The target is a bacterial acyl dehydratase.

Target sequence: MNVGDTRTLELPRISRTTLALYAGASGDHNPAHIDIDACREVGIDDVFAHGMLSMAYLGHLLTDWVPQNKIRSYSVRFAAVTPVNAEPTCRGTVVRVEGSLAHLDLTTTLPDGTVTLRGTAVVTT

Starting binder: GETRTVNFEEISDEDFEEAKKASEEVKENYEEKGDYKKTAKALKKLRKLLEKHPGALQAYILPELQ

Predicted complex (target, then binder):
């Protein structure tokens, strides 16, 4: 890995089915991710993705790029809500290399330019 | 915004592959076969694996559900 190396992962649409299956797999049954009627009762137009679901997609960019056992750390800041049916794009950039360690800056962005996740990872090379 | 950090080094290759397979089983049984009983079994297996490695497997598994 060299400073300036990049990788991009364009995600398919995050469907209501995906949210339902993730709720079942994760045990995160927050109605905000499941029940549009519950959302509308509190002034939210529709369900939205779990933050950890969005982190999982950005994590997939990492595991496509390096073996999972080479990922030392992985952190994200949740910057904006990911709406249902969004088609986000994940991006990673190598910003620093120190010996056998590479430091990555990570983002997830919606088609309208909204950044939903900002993250970092440290990987061994 | 909240910050979450995970460490993948503590996940065995076996547990990682098992979680990947369980995730694929959920997708296959739900979307391709319409076998909701097997879907529920795969979801239960996946949930147990996620509880064993909280955060780290959640940060990986979900691409396989789509």
């Amino acid at each position: 890995m060299n400073v300036g190396d990049t990788r991009t992962l364009e995600l398919p649409r995050i469907s209501r089915t995906t949210l339902a299956l993730y709720a079942g797999a994760s045990g995160d049954h927050n109605p905000a991710h499941i029940d549009i009627d519950a959302c509308r009762e509190v002034g939210i137009d529709d369900v939205f993705a779990h933050g950890m679901l969005s982190m999982a997609y950005l994590g997939h960019l990492l595991t496509d790029w390096v073996p999972q056992n080479k990922i030392r750390s992985y952190s994200v800041r949740f910057a904006a809500v990911t709406p249902v049916n969004a088609e986000p794009t994940c991006r990673g950039t190598v910003v620093r290399v120190e010996g056998s360690l590479a430091h990555l800056d990570l983002t997830t962005t919606l088609p309208d330019g909204t950044v939903t996740l900002r993250g970092t990872a440290v990987v061994t090379t | 915004g909240e910050t979450r950090t995970v460490n993948f080094e503590e996940i065995s290759d076996e547990d990682f592959e098992e979680a990947k397979k369980a995730s694929e089983e959920v997708k296959e049984n739900y979307e391709e076969k319409g076998d909701y009983k097997k879907t529920a079994k795969a979801l239960k297996k996946l949930r147990k694996l996620l509880e064993k490695h909280p955060g780290a497997l959640q940060a990986y598994i979900l691409p396989e559900l789509q």

Every structure here, and every gain, loss or tie in binding, was computed rather than measured.

## Round 1: R4->T

For the R4->T variant, predicted binding was on par with the starting design, which remained the template (the best design so far). On the binder's strand, R4 lay against target M52, M55 and F78. Threonine lost F78 but kept both methionines and the backbone hydrogen bond to target V76, suggesting that arginine's reach was dispensable.

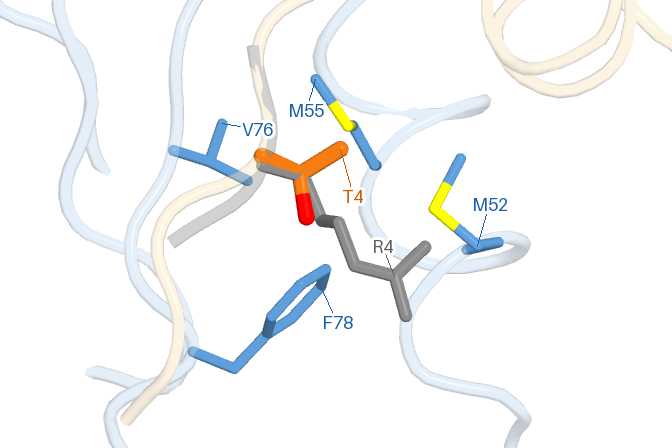
R4->T beside target M52, M55, V76 and F78, with the old side chain gray, the new one orange and target residues blue. Dashes in these pictures mark polar contacts in a single prediction; some don't hold up in repeat predictions, and the text doesn't count them.

## Round 2: V26->K

Introducing V26->K brought a predicted decline in binding. V26, in the binder's first helix, had touched target L21. A charged side chain may suit that hydrophobic neighbor poorly, but the variant could not be placed reliably, so this is only an inference.

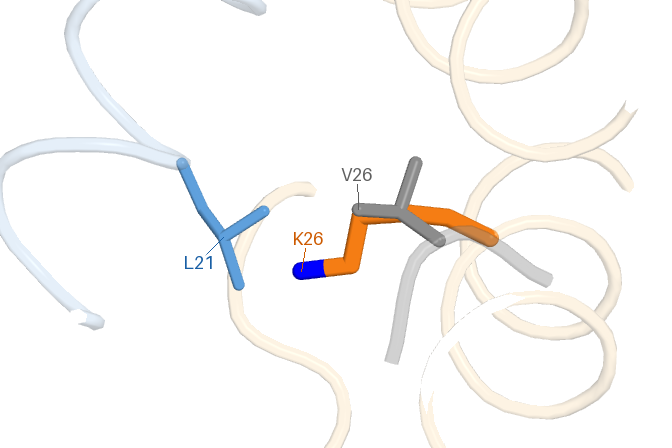
V26->K beside target L21.

## Round 3: F8->Y/V26->T

The double edit F8->Y/V26->T was predicted to leave binding about as it was. At binder loop position 8, tyrosine kept target I71 and Y74 but lost T63, while binder T26 had no stable hold on target L21. That valine contact therefore looked expendable. Neither edit was kept.

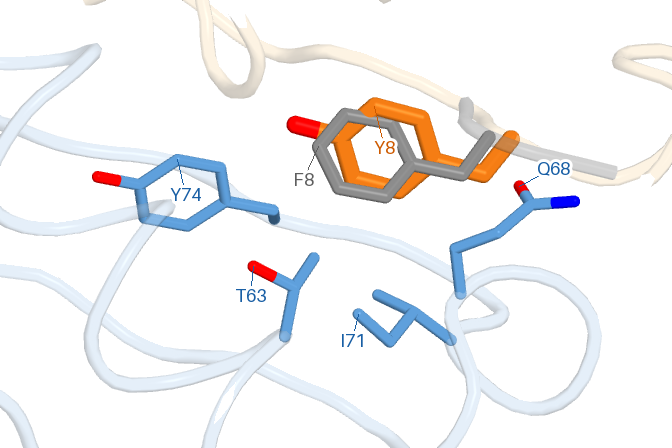
F8->Y with target T63, Q68, I71 and Y74.

## Round 4: F8->L

When the binder took on F8->L, its modelled engagement was preserved. Leucine kept target I71 and exchanged T63 and Y74 for Q68. New contacts elsewhere, including binder A59 against target M55, may have offset the missing ring. The template kept F8.

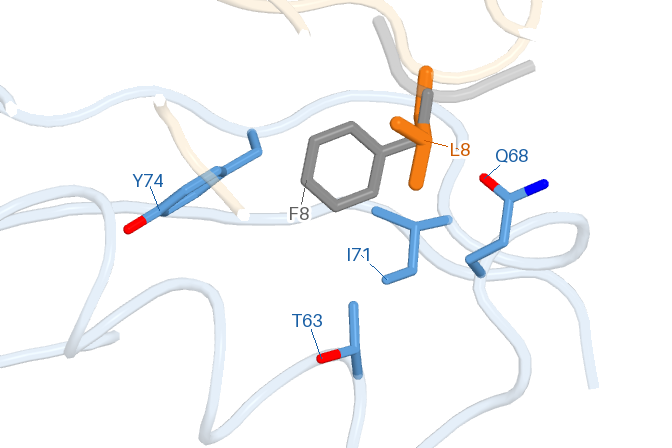
F8->L with target T63, Q68, I71 and Y74.

## Round 5: V6->L

For V6->L, expected binding was level with the template's. This strand position retained its backbone hydrogen bond to target Y74 and its contact with M55. The longer leucine also leaned on Y74, to no evident benefit, and valine stayed.

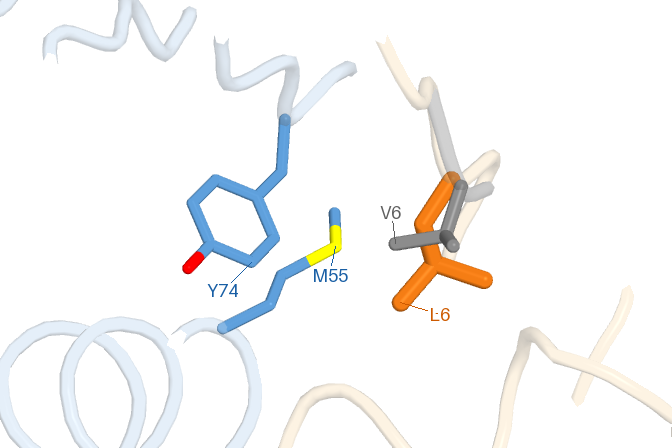
V6->L beside target M55 and Y74.

## Round 6: F16->R

Introducing F16->R produced no real shift in predicted binding. In the first helix, arginine rested against target Q68 as phenylalanine had, and added a hydrogen bond to it. Binder D13 lost its own bond to Q68, so the changes may have cancelled. The edit was not kept.

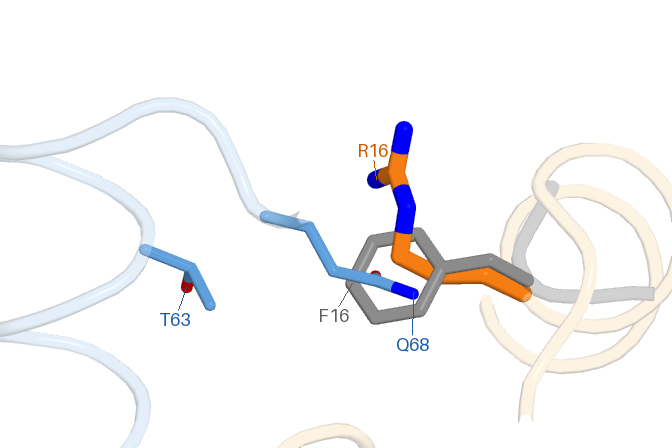
F16->R near target T63 and Q68.

## Round 7: L43->Y/L62->F

The aromatic pair L43->Y/L62->F was predicted to weaken binding. L43, in the binder's second helix, had met target L21 and A25, and L62, in its C-terminal loop, had met target Y22. Either ring might have crowded the interface, but without a dependable model of the complex, neither could be singled out.

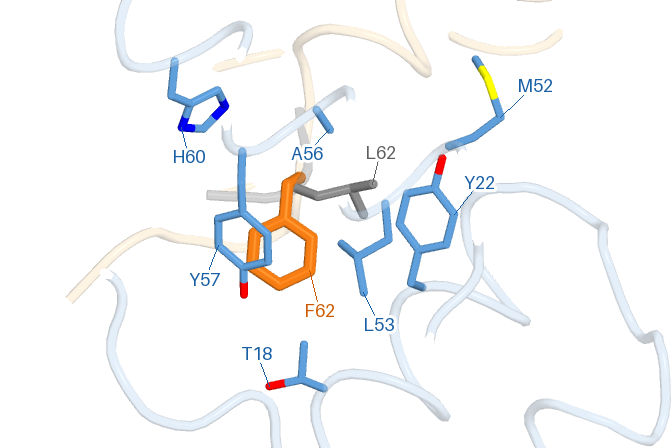
L62->F among target residues including Y22, M52, L53 and Y57.

## Round 8: Y60->H

With Y60->H in the binder, engagement was expected to hold steady. Both rings sat against target T63, suggesting that this loop contact did not specifically need tyrosine. The template was unchanged.

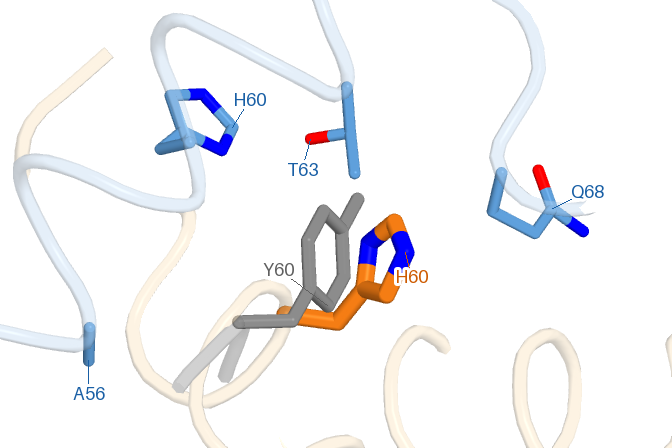
Binder Y60->H near target A56, H60, T63 and Q68.

## Round 9: E2->Y/A59->Q

For E2->Y/A59->Q, predicted binding was weaker than the template's. Binder E2, just before the strand, had lain against target F78 and shared a backbone hydrogen bond with it. Binder loop residue A59 had only grazed target A56, G59 and H60. The variant's placement was uncertain, leaving the cause unresolved.

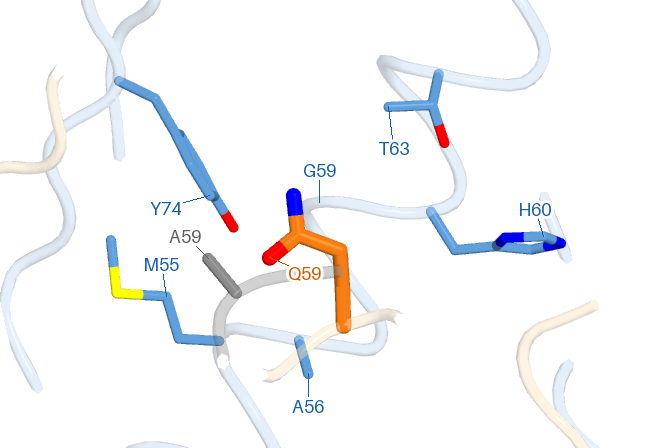
A59->Q, with the variant overlaid on the earlier design's pose, near target M55, A56, G59 and H60.

## Round 10: L62->G

Introducing L62->G gave a large predicted improvement in binding. Leucine had rested on target Y22, whereas glycine only brushed T18, Y22, L53 and Y57. Elsewhere, binder E9 gained contacts with target N69 and I71, including a backbone hydrogen bond to I71, while binder R47 and L50 left target A25.

Glycine removes bulk and permits backbone angles that leucine disfavors, so it plausibly let the C-terminal loop settle better against the target. This variant became the template.

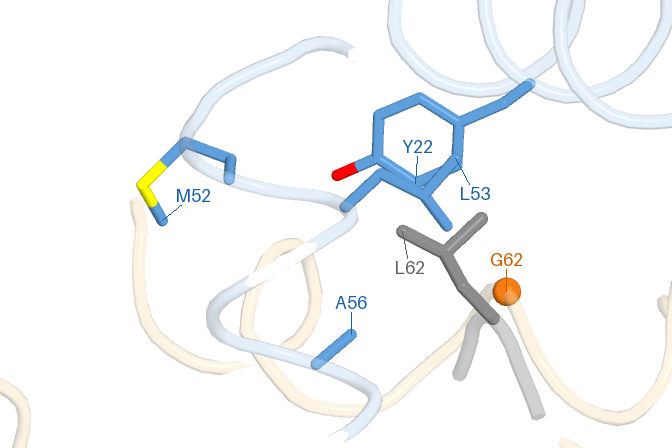
L62->G beside target Y22, M52, L53 and A56.

## Round 11: Q58->V/A59->V

The adjacent loop edits Q58->V/A59->V were predicted to weaken binding sharply. In the template, binder Q58 made a backbone hydrogen bond with target Y22 and touched M52, while binder A59 touched target M55. V58 merely skimmed other target residues, V59 found no lasting partner, and binder E9 lost its bond to target I71. Consecutive beta-branched residues may have distorted the loop, though their effects were not separated.

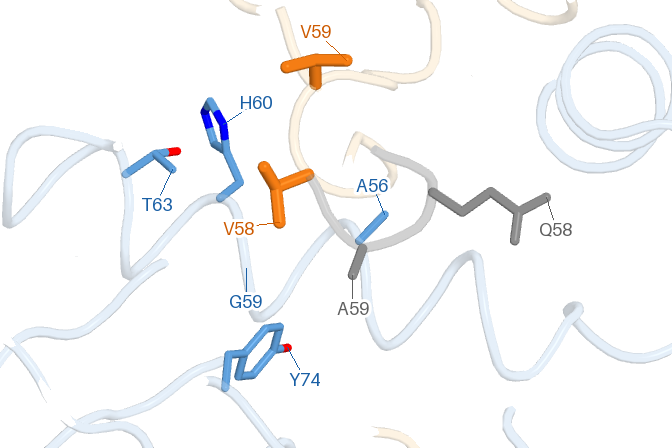
Q58->V/A59->V, with the old binder overlaid on the new pose, near target A56, G59, H60, T63 and Y74.

## Round 12: I11->L/L46->E

When the binder took on I11->L/L46->E, its computed engagement was preserved. Loop residue 11 went from grazing target Q68 to making a backbone hydrogen bond with it, and in the second helix glutamate touched target A25 as leucine had. Other contacts came and went, with binder E9 losing target I71. Neither edit was carried forward.

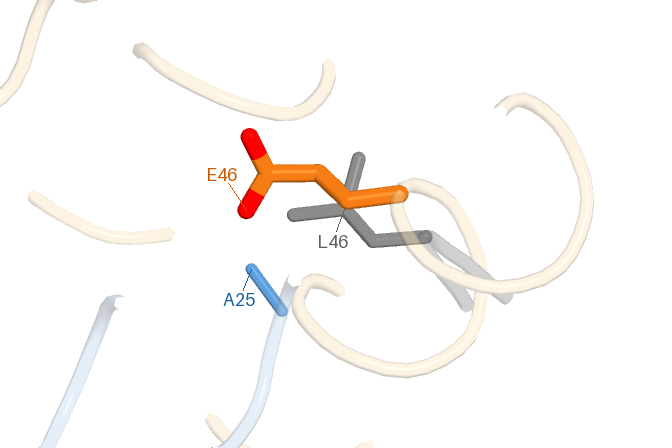
L46->E beside target A25.

## Round 13: Q58->E

For Q58->E, expected binding was stronger than the template's. Glutamate, similar in shape but negatively charged, kept the loop's backbone hydrogen bond with target Y22 and its contact with M52. Binder L43 shifted from target G24 to L21, and binder R47 lost a hydrogen bond to G24. These contacts did not clearly explain the gain. The edit joined L62->G in the template.

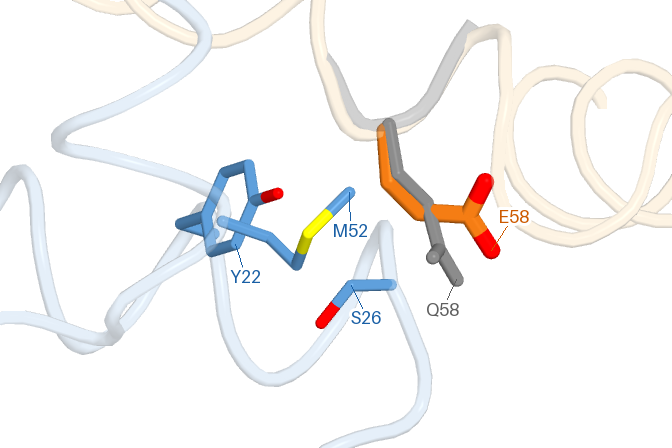
Q58->E with target Y22, S26 and M52.

## Round 14: I11->V/Q66->N

Introducing I11->V/Q66->N improved predicted binding, and both edits entered the template. Binder position 11 had no persistent target contact before or after. At the binder's C-terminus, the shorter amide kept the hydrogen bond to the backbone of target R13 and still touched Y57. It gave up target P12 and a hydrogen bond to Y57, but now touched and hydrogen-bonded to T18. That makes N66 a tempting explanation, although an indirect effect of V11 could not be excluded.

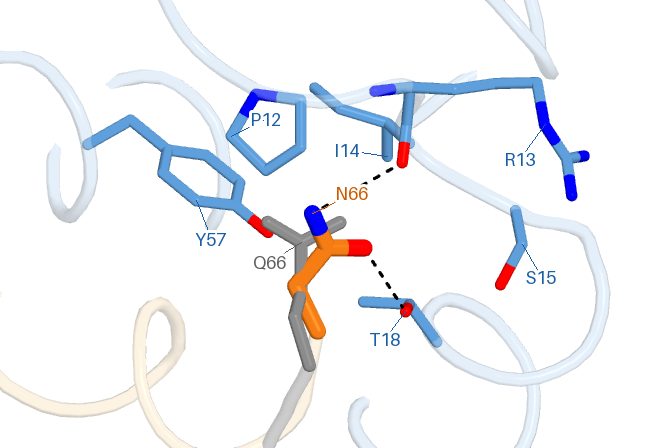
Q66->N among target P12, R13, I14, S15, T18 and Y57.

## Round 15: V6->L/P63->S

The strand and loop edits V6->L/P63->S were predicted to weaken binding greatly. L6 kept valine's contacts, and S63 kept proline's with target Y57 and H60, even adding a hydrogen bond to H60. Elsewhere, binder E58 rearranged against target Y22, and binder L50 lost target S26.

Since V6->L alone had been neutral on an earlier template, suspicion fell on the loss of proline, whose ring may have held the loop in shape. P63->S was not tested alone, however.

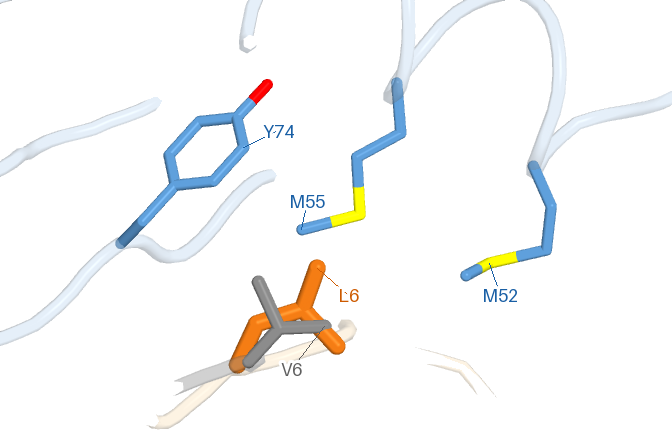
V6->L with target M52, M55 and Y74.

## Round 16: N66->R

With N66->R in the binder, modelled engagement was impaired. The terminal residue lost its hydrogen bonds to target R13 and T18 and its contact with Y57, leaving only a glancing approach to target H60. Arginine was probably too long, or unsuitably charged, for a site that had accommodated both neutral amides.

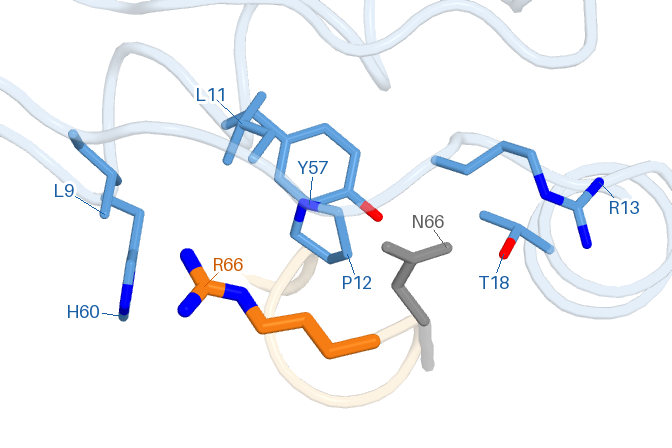
N66->R near target residues including R13, T18, Y57 and H60.

## Round 17: Y30->F

For Y30->F, predicted binding fell below the template's. In the binder's first helix, phenylalanine met target T17 and L21 just as tyrosine had. The hydroxyl apparently mattered, but the contacts did not reveal why.

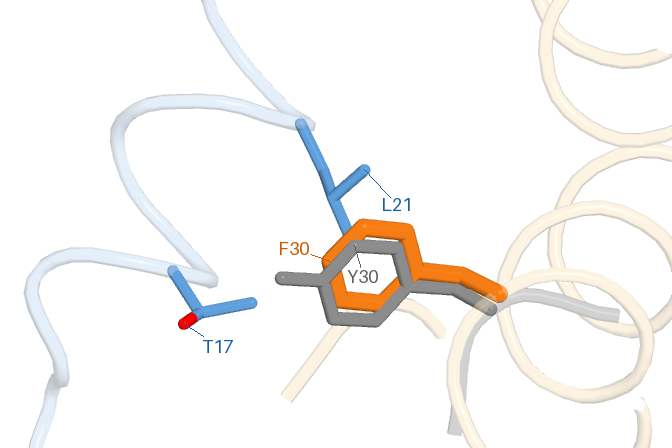
Y30->F beside target T17 and L21.

## Round 18: T3->E

Introducing T3->E brought no appreciable shift in computed binding. On the binder's strand, threonine had hardly reached target V76 and R77, whereas glutamate lay against R77 and formed a salt bridge. Such charge pairs often barely repay the cost of shedding water, which may have applied here. The template kept T3.

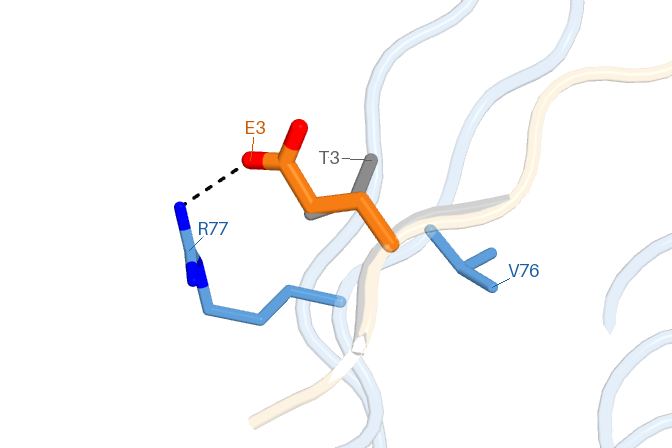
T3->E beside target V76 and R77.

## Round 19: Y30->G

The truncating edit Y30->G was predicted to weaken binding severely. Position 30 lost its hold on target T17 and L21, and binder L43 also lost L21. Removing the ring probably cost hydrophobic packing that phenylalanine had preserved, and glycine may also have loosened the helix.

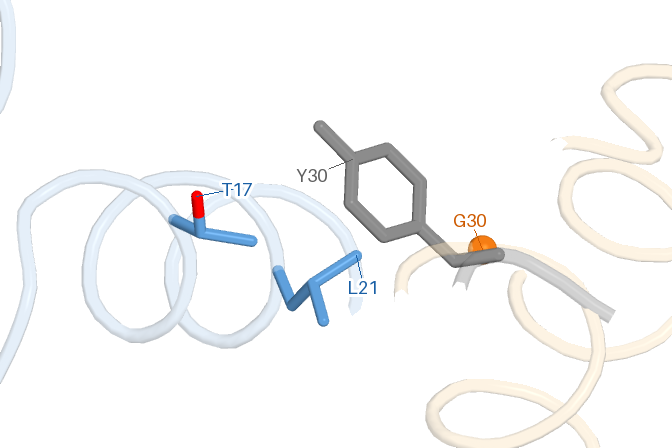
Y30->G beside target T17 and L21.

## The final design and what the target wants

The best design came from round 14 and carried I11->V/Q58->E/L62->G/Q66->N. Its predicted binding was far better than the starting design's, and its interface was modelled with confidence.

Final binder: GETRTVNFEEVSDEDFEEAKKASEEVKENYEEKGDYKKTAKALKKLRKLLEKHPGALEAYIGPELN

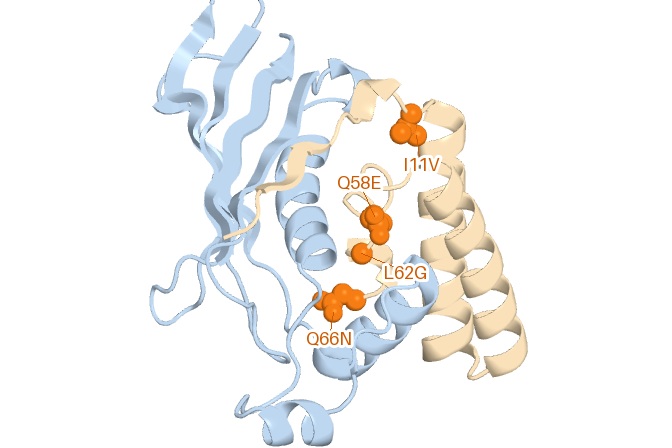
The final complex, with the target pale blue, the binder pale orange and side chains that differ from the start as orange spheres.

The predictions favored a binder whose positions 2, 4 and 6 paired backbone to backbone with target F78, V76 and Y74. Side chains in and near that strand had some latitude: arginine or threonine at 4, valine or leucine at 6, and an aromatic or leucine at 8. An extra salt bridge from position 3 brought no clear benefit.

On the binder's helices, they favored tyrosine at 30 against target T17 and L21, ahead of phenylalanine and far ahead of glycine, and a small, uncharged residue over lysine at 26.

In the binder's C-terminal loop, they favored glutamate at 58 by target Y22 and M52, glycine at 62, and a neutral amide at 66 reaching the backbone of target R13. Keeping alanine at 59 and proline at 63 also looked preferable, though that evidence came from paired edits. They disfavored arginine at 66, valines together at 58 and 59, and aromatics together at 43 and 62. In this loop, shape and fit appeared to matter more than added bulk or an extra hydrogen bond.